# Antibody variants against an archaeal NikR domain protein

The target was a protein from a Candidatus Lokiarchaeota archaeon that contains the C-terminal nickel-binding domain of the transcription factor NikR.

Target sequence: MTAEEVEDAASYEISNNLVPVSKKILGNMIIVAPQENGVLKKLNKIETEFKQQIISKNQMYNPKSISIFLVFEGSIQELQEIVVEINSIKEIKNFRYLIIN

Starting Fv, with heavy (HC) and light (LC) chains each numbered sequentially: VH: QVQLVQSGAEVKKPGASVKVSCKASGYTFTSLYSHWVRQAPGQGLEWMGTINLYNGNTNYAQKFQGRVSMTRDTSTSTVYMELSSLRYEDTAVYYCARNRDGSAGISRRRAVSALAYWGQGTLVTVSS VL: QSVLTQPASVSGSPGQSITISCTGTSSDIGLLDYLSWYQQHPGKAPKLMIYEATKRPSGVSSRFSGSKSGNTASLTISGLQAEDEADYYCFSYLIVIPGVFGGGTKLTVL

Co-folded model of the target and the binder:
């Protein structure tokens, strides 16, 4: 645990800054949701959790729903996480995303 | 315990379509994704695609784009895979599978990548 | 496009330990953290043996263990038994990355 993390030689790696760099994923996301407080609260919580990876957000009003457009930048693990969370909201009308890099 | 029961074996002619069903029963029905995996005689496993059980969104392997359609009926806990324009090389056992049931947000985020529950398989034979 | 490479076959005697490798060709995006292993006996559906590269579901014998190092995941079976004779597949799937199975490894118990 902690002792093993100390032995990770993090201080040793500092002098040789050649750690492999993970590829960042740039993606566009479109979410169509009903204008219902419970759904919007769930979406707001997700947006707050991933605030550092959401580099822009726009939204547009439809007669019965809201369309949210996100630009996402992060690791593949972070992309997996936000996609799973959005897909866990049963009330979402549509959710689509596209990796652009 | 989750059980996945698939429809019975089918014999089809080249050019036809086949629709395989997979009905879930048991205690845990909170898996997010249903997968379809096929296995030609004497061959390995081949991933075909997924359907999100909450919203119906699909993601297909490029090889099957345009020929595969996955749908779900939430009222009967059943998913369907339809493969059109059948060829001899589509002869295979077709499996449905579902991811592990996540118990927490973090657990759910990782659980979707593992196929914990499998149907018994459906043999589809394409023969003239 | 991801590819998972496994040896076509491995063999061992009862009581021995054997290791089956699964080597990716993908970039440094961490796909092995989500890798799973499946056992398939003839005529049967696959069974999940290892998930998240190293974790064992309840009901799977502790003789089965998973590990990863670099771009290679490994399934190790200790105390080999006749019932372990089967085909073994590694699998990688993230929602945004198409699923891919390794080619499979036939384990023979001599």
């Amino acid at each position: 645990m902690t002792a093993e993390e100390v032995e990770d030689a993090a201080s040793y790696e500092i002098s040789n800054n050649l750690v492999p760099v993970s590829k960042k994923i740039l993606g566009n996301m479109i979410i169509v949701a009903p204008q219902e407080n419970g759904v919007l609260k769930k979406l707001n919580k997700i947006e707050t959790e991933f605030k550092q990876q959401i580099i822009s957000k726009n939204q547009m009003y439809n007669p019965k729903s809201i369309s949210i457009f996100l630009v996402f930048e992060g690791s593949i693990q972070e992309l997996q996480e936000i996609v799973v969370e959005i897909n866990s909201i049963k009330e979402i009308k549509n959710f689509r995303y596209l990796i652009i890099n | 315990q989750v059980q996945l029961v698939q429809s019975g074996a089918e014999v089809k002619k080249p050019g036809a379509s086949v629709k395989v069903s997979c009905k879930a029963s048991g205690y845990t029905f909170t898996s997010l994704y249903s997968h379809w995996v096929r296995q030609a005689p004497g061959q390995g496993l081949e991933w075909m695609g997924t359907i999100n059980l909450y919203n119906g969104n699909t993601n297909y392997a490029q090889k099957f784009q345009g020929r595969v359609s996955m749908t779900r009926d939430t009222s009967t806990s059943t998913v369907y895979m339809e493969l059109s324009s059948l060829r001899y090389e589509d002869t295979a056992v077709y499996y449905c599978a579902r991811n592990r049931d996540g118990s927490a947000g973090i657990s759910r985020r990782r659980a979707v990548s593992a196929l914990a529950y499998w149907g018994q398989g459906t043999l589809v034979t394409v023969s003239s | 496009q991801s590819v998972l490479t496994q040896p076509a076959s491995v063999s061992g005697s009862p009581g021995q330990s054997i290791t089956i490798s699964c080597t990716g060709t993908s970039s440094d995006i961490g796909l092995l953290d989500y890798l799973s292993w499946y056992q398939q006996h003839p005529g049967k559906a696959p069974k999940l043996m290892i998930y998240e590269a190293t974790k064992r579901p309840s009901g799977v014998s502790s003789r089965f263990s998973g590990s990863k190092s670099g771009n290679t995941a490994s399934l190790t079976i200790s105390g080999l038994q006749a019932e372990d004779e089967a085909d073994y597949y590694c699998f990688s799937y993230l929602i945004v990355i198409p699923g891919v199975f390794g080619g499979g490894t036939k384990l023979t118990v001599l």

All structures and binding effects described here came from prediction rather than measurement.

## Glycine in place of HC Ser113

This variant was expected to be a weaker binder than the starting design. In CDR-H3, the serine had formed a hydrogen bond with Gln80, on a helix of the target. Glycine has no hydroxyl and loosens the backbone, either of which may explain why the variant could not be placed reliably.

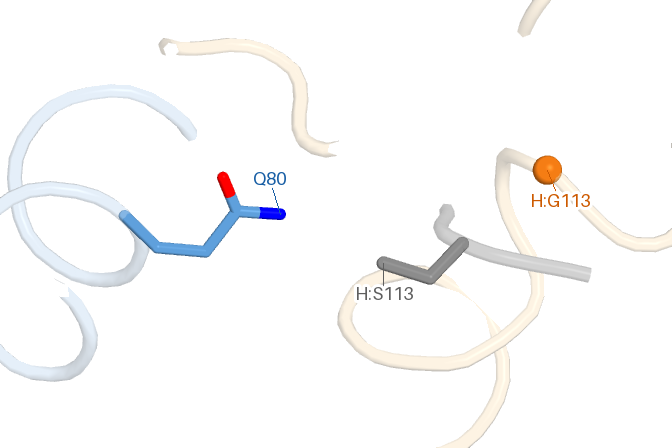
Glycine in place of HC Ser113 near target Gln80, with the old side chain gray, the new residue orange and the target blue. Dashes in these pictures mark polar contacts in a single prediction; only those that persist from model to model count as bonds in the text.

## Serine in place of HC Tyr33

Serine at this CDR-H1 position ranked lower. The tyrosine had hydrogen-bonded to target Asn87, farther along the same helix. The variant's binding mode was uncertain, but serine probably holds its hydroxyl too close to the backbone to span that gap.

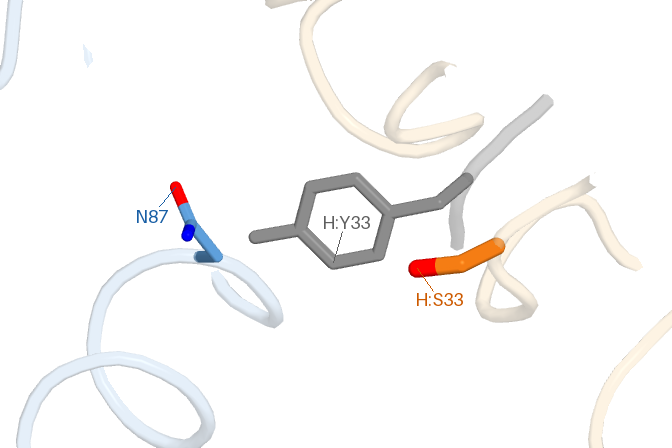
Serine in place of HC Tyr33, beside target Asn87.

## Serine in place of HC Arg108

A weaker binder was predicted here too, with no dependable pose. The CDR-H3 arginine had only grazed target Val84 and Ser88, contacts that hardly explain the loss. Its positive charge may have suited the acidic residues nearby on the target helix.

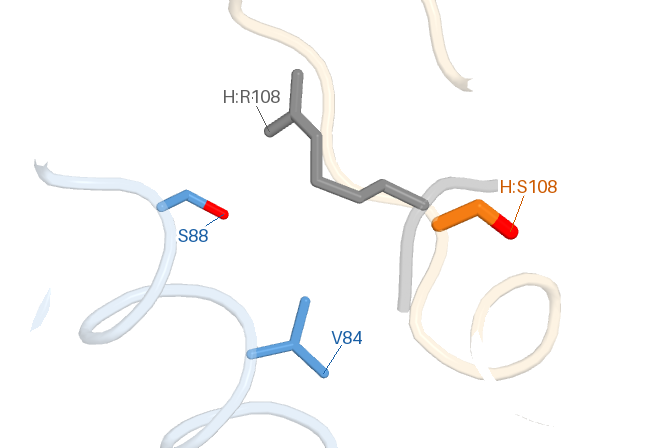
Serine in place of HC Arg108, laid onto the parent's pose near target Val84 and Ser88.

## Serine in place of LC Ile95

The variant ranked below the parent sequence. In CDR-L3, the isoleucine had rested against target Val83 and Val84 while its backbone hydrogen-bonded to Gln80. No clear arrangement emerged with serine, whose small polar side chain would presumably cover the two valines poorly.

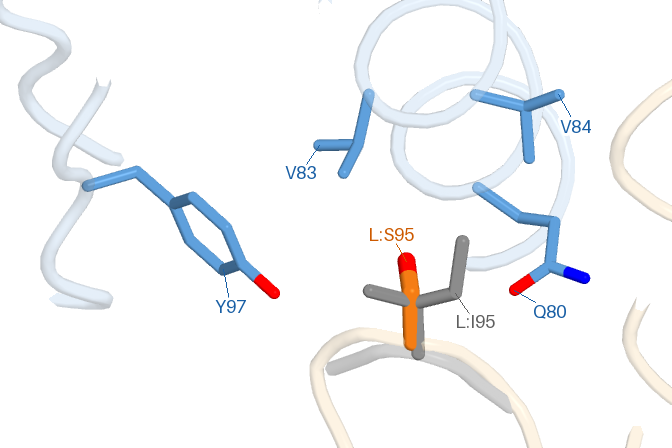
Serine in place of LC Ile95, overlaid on the parent's pose with target Gln80, Val83, Val84 and Tyr97.

## Arginine in place of HC Tyr33

Arginine was expected to weaken binding. The tyrosine's hydrogen bond to target Asn87 gave way to an unresolved interface. Since a short replacement and a long one had both fared worse, the position seemed to need more than reach, perhaps a rigid ring to hold the polar group steady.

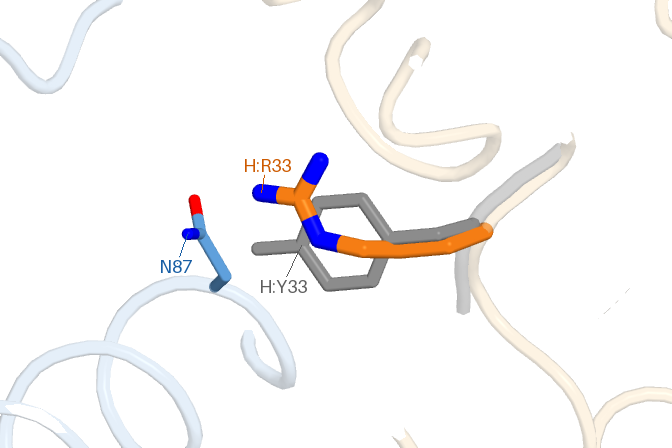
Arginine in place of HC Tyr33, shown on the parent's pose next to target Asn87.

## Asparagine in place of LC Asp28

Removing this CDR-L1 charge left the ranking essentially unchanged. Neither residue kept a steady contact with the target. The pose shifted and HC Arg108 gained a hydrogen bond to target Ser88, but this brought no evident advantage, and the starting design remained the parent sequence.

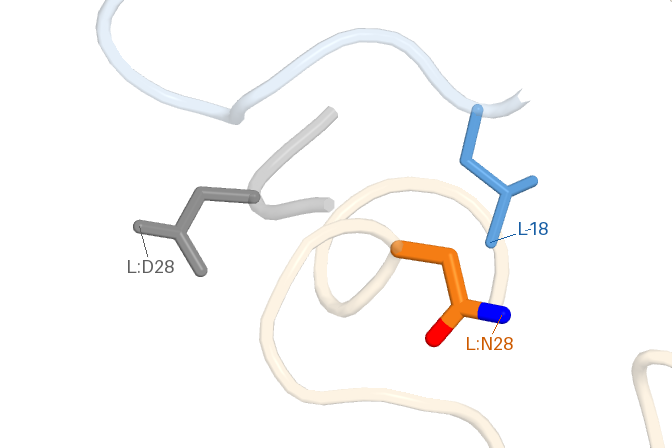
Asparagine in place of LC Asp28 near target Leu18, with the old binder laid onto the new pose.

## Leucine in place of LC Val96

The leucine variant ranked lower. This CDR-L3 valine had nestled among target Ile76 and Leu79 on the helix and Tyr97 on a strand. Leucine is also hydrophobic, yet it yielded no trustworthy pose, which suggested that the site could not take its extra length or different branching.

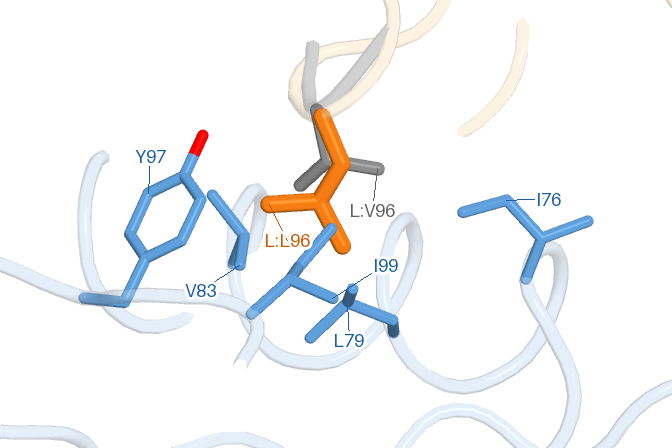
Leucine in place of LC Val96, set on the parent's pose among target Ile76, Leu79, Val83, Tyr97 and Ile99.

## Valine in place of LC Ile95

This variant was expected to be a much stronger binder, and it became the parent sequence. The pose shifted, with valine keeping the backbone hydrogen bond to target Gln80 and the packing against Val83, though not the contact with Val84. Those contacts alone did not explain so large a gain. One inference is that dropping a methyl group let the loop settle better while preserving the branched, nonpolar character that serine lacked.

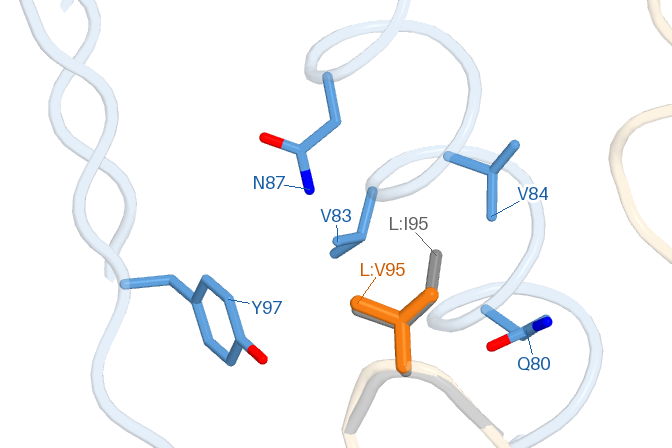
Valine in place of LC Ile95 with target Gln80, Val83, Val84, Asn87 and Tyr97, the old binder laid onto the new pose.

## Aspartate in place of HC Asn55

Against the new parent sequence, aspartate ranked far lower. The CDR-H2 asparagine, hydrogen-bonded to target Asn87 in the starting design, had by then only brushed it. The variant found no convincing placement. Losing the amide's hydrogen-bond donor or adding a negative charge may have been responsible, although such a light contact said little about the size of the drop.

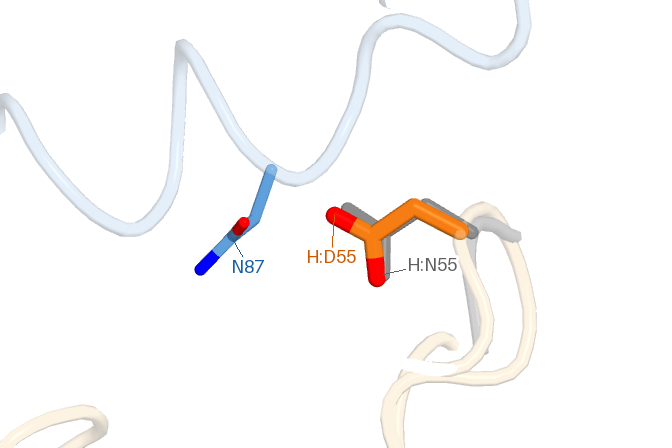
Aspartate in place of HC Asn55, superimposed on the parent's pose by target Asn87.

## Aspartate in place of HC Ser113

A much weaker binder was expected from this mutation. The serine now made only marginal contact with target Gln80, and with aspartate the complex was poorly defined. Taken with the glycine result, this hinted that a small neutral hydroxyl suited the position, possibly by supporting the shape of CDR-H3.

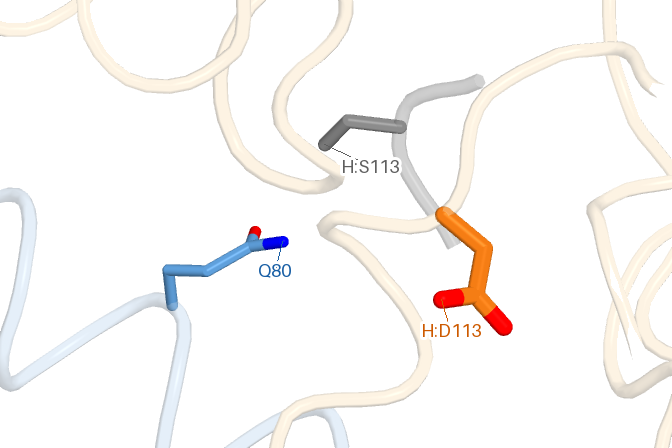
Aspartate in place of HC Ser113, drawn on the parent's pose near target Gln80.

## Proline in place of LC Val95

Proline fell far below the parent sequence in rank. The valine had provided a backbone hydrogen bond to target Gln80 and packing on Val83, and neither could be confirmed in the variant's uncertain pose. Proline lacks a backbone NH and restricts the chain, so it probably disrupted the way this loop met the helix.

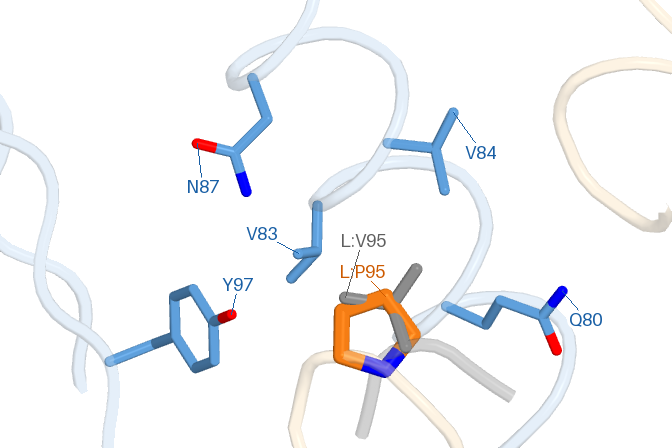
Proline in place of LC Val95, with target Gln80, Val83, Val84, Asn87 and Tyr97.

## Proline in place of HC Leu32

This CDR-H1 variant was expected to be a stronger binder and was carried forward, together with LC Val95. Leucine had packed against target Asn87, whereas proline scarcely reached it. In the shifted pose, however, HC Tyr33 gained packing on Asn87, HC Asn52 gained a hydrogen bond to it, and HC Tyr54 gained a backbone hydrogen bond with target Lys93. LC Val95 lost its contact with target Val83. The benefit therefore looked indirect, with a more compact, stiffer residue perhaps letting its neighbors close around Asn87.

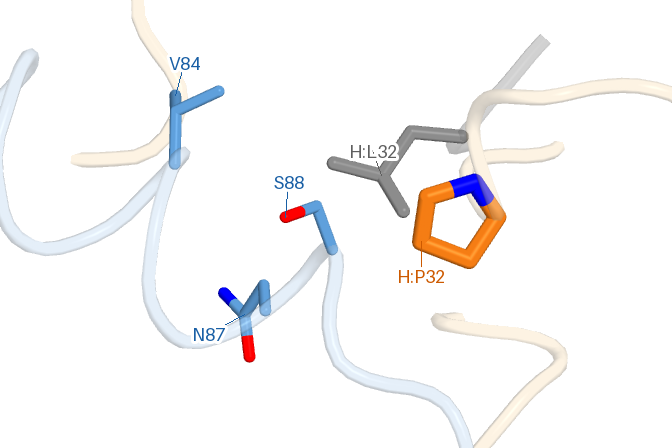
Proline in place of HC Leu32, near target Val84, Asn87 and Ser88.

## Aspartate in place of HC Ser103

The variant ranked about level with the parent sequence and was not kept. This CDR-H3 position had no lasting target contact before or after the mutation, which probably explains its tolerance of a charge. Elsewhere, LC Val95 gained packing on target Gln80, while HC Arg108 lost its packing on target Val84.

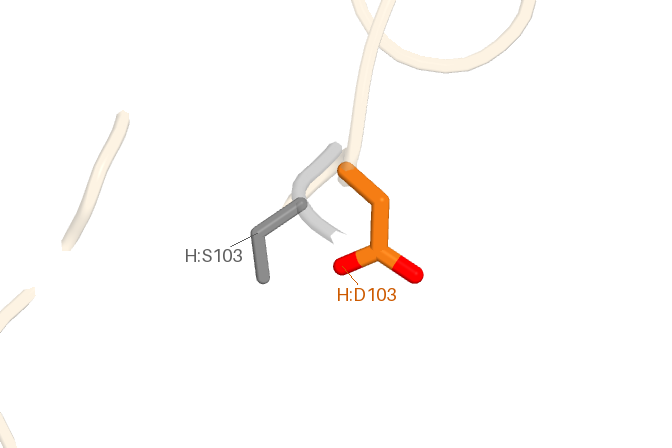
Aspartate in place of HC Ser103, with no target residue close enough to draw.

## Arginine in place of HC Tyr33, with HC Pro32 and LC Val95

In this background, arginine was expected to make a far weaker binder. The tyrosine now both packed against target Asn87 and hydrogen-bonded to it, and the replacement again left the pose in doubt. A flexible, charged chain apparently could not stand in for the ring and its hydroxyl.

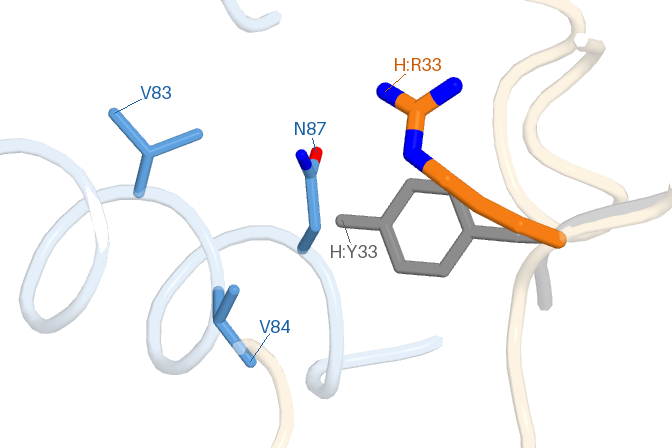
Arginine in place of HC Tyr33, laid onto the parent's pose with target Val83, Val84 and Asn87.

## Arginine in place of HC Tyr54

This mutation ranked much lower. The CDR-H2 tyrosine had lain across target Asn87, Ser88, Ile89 and Lys90, where the helix runs into a loop, and made a backbone hydrogen bond with Lys93. Arginine offered only a hydrogen bond to the backbone of Asn87. HC Tyr33 also lost its packing on Asn87, HC Asn52 its hydrogen bond there, and HC Asn55 its packing on Lys93. The broad ring probably anchored this whole cluster, and a positive charge may have been unwelcome near the two target lysines.

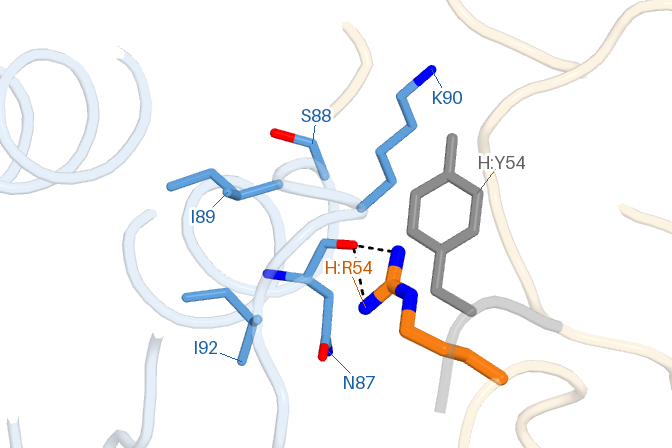
Arginine in place of HC Tyr54, beside target Asn87, Ser88, Ile89, Lys90 and Ile92.

## The resulting design

The best design carried valine in place of LC Ile95 and proline in place of HC Leu32. It was expected to be a much stronger binder than the starting design, although its predicted interface was only moderately certain.

Final sequence: VH: QVQLVQSGAEVKKPGASVKVSCKASGYTFTSPYSHWVRQAPGQGLEWMGTINLYNGNTNYAQKFQGRVSMTRDTSTSTVYMELSSLRYEDTAVYYCARNRDGSAGISRRRAVSALAYWGQGTLVTVSS VL: QSVLTQPASVSGSPGQSITISCTGTSSDIGLLDYLSWYQQHPGKAPKLMIYEATKRPSGVSSRFSGSKSGNTASLTISGLQAEDEADYYCFSYLVVIPGVFGGGTKLTVL

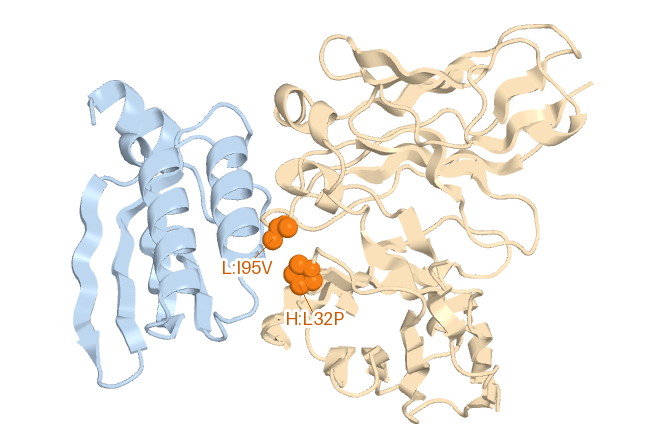
The final complex, with the target pale blue, the binder pale orange and the two mutated side chains as orange spheres.

## What the target wants from a binder

The predictions favored a binder that followed the target helix from Ile76 to Ser88. At the Ile76 end, they favored compact, branched hydrophobic residues in CDR-L3. LC Val96 lay against target Ile76, Leu79, Gln80, Val83 and Tyr97, while LC Val95 packed on Val84 and hydrogen-bonded to Gln80 through its backbone.

At the other end, they favored tyrosines at HC 33 and HC 54 around target Asn87 and the following loop, with proline at HC 32 and a neutral amide at HC 55. HC Asn52 and HC Asn57 added hydrogen bonds to target Asn87 and the backbone of Phe95, respectively, though neither was varied.

Along the helix's acidic side, the model paired HC Arg108 with target Glu85, and HC Arg109 with Glu49 and Glu85. Only Arg108 was mutated, and arginine ranked above serine there. Nearby, serine was the preferred residue at HC 113.

The predictions argued against replacing either tyrosine, putting aspartate at HC 55 or HC 113, enlarging LC Val96, or placing serine or proline at LC 95. Charge changes at LC 28 and HC 103, neither of which held a steady target contact, made little predicted difference.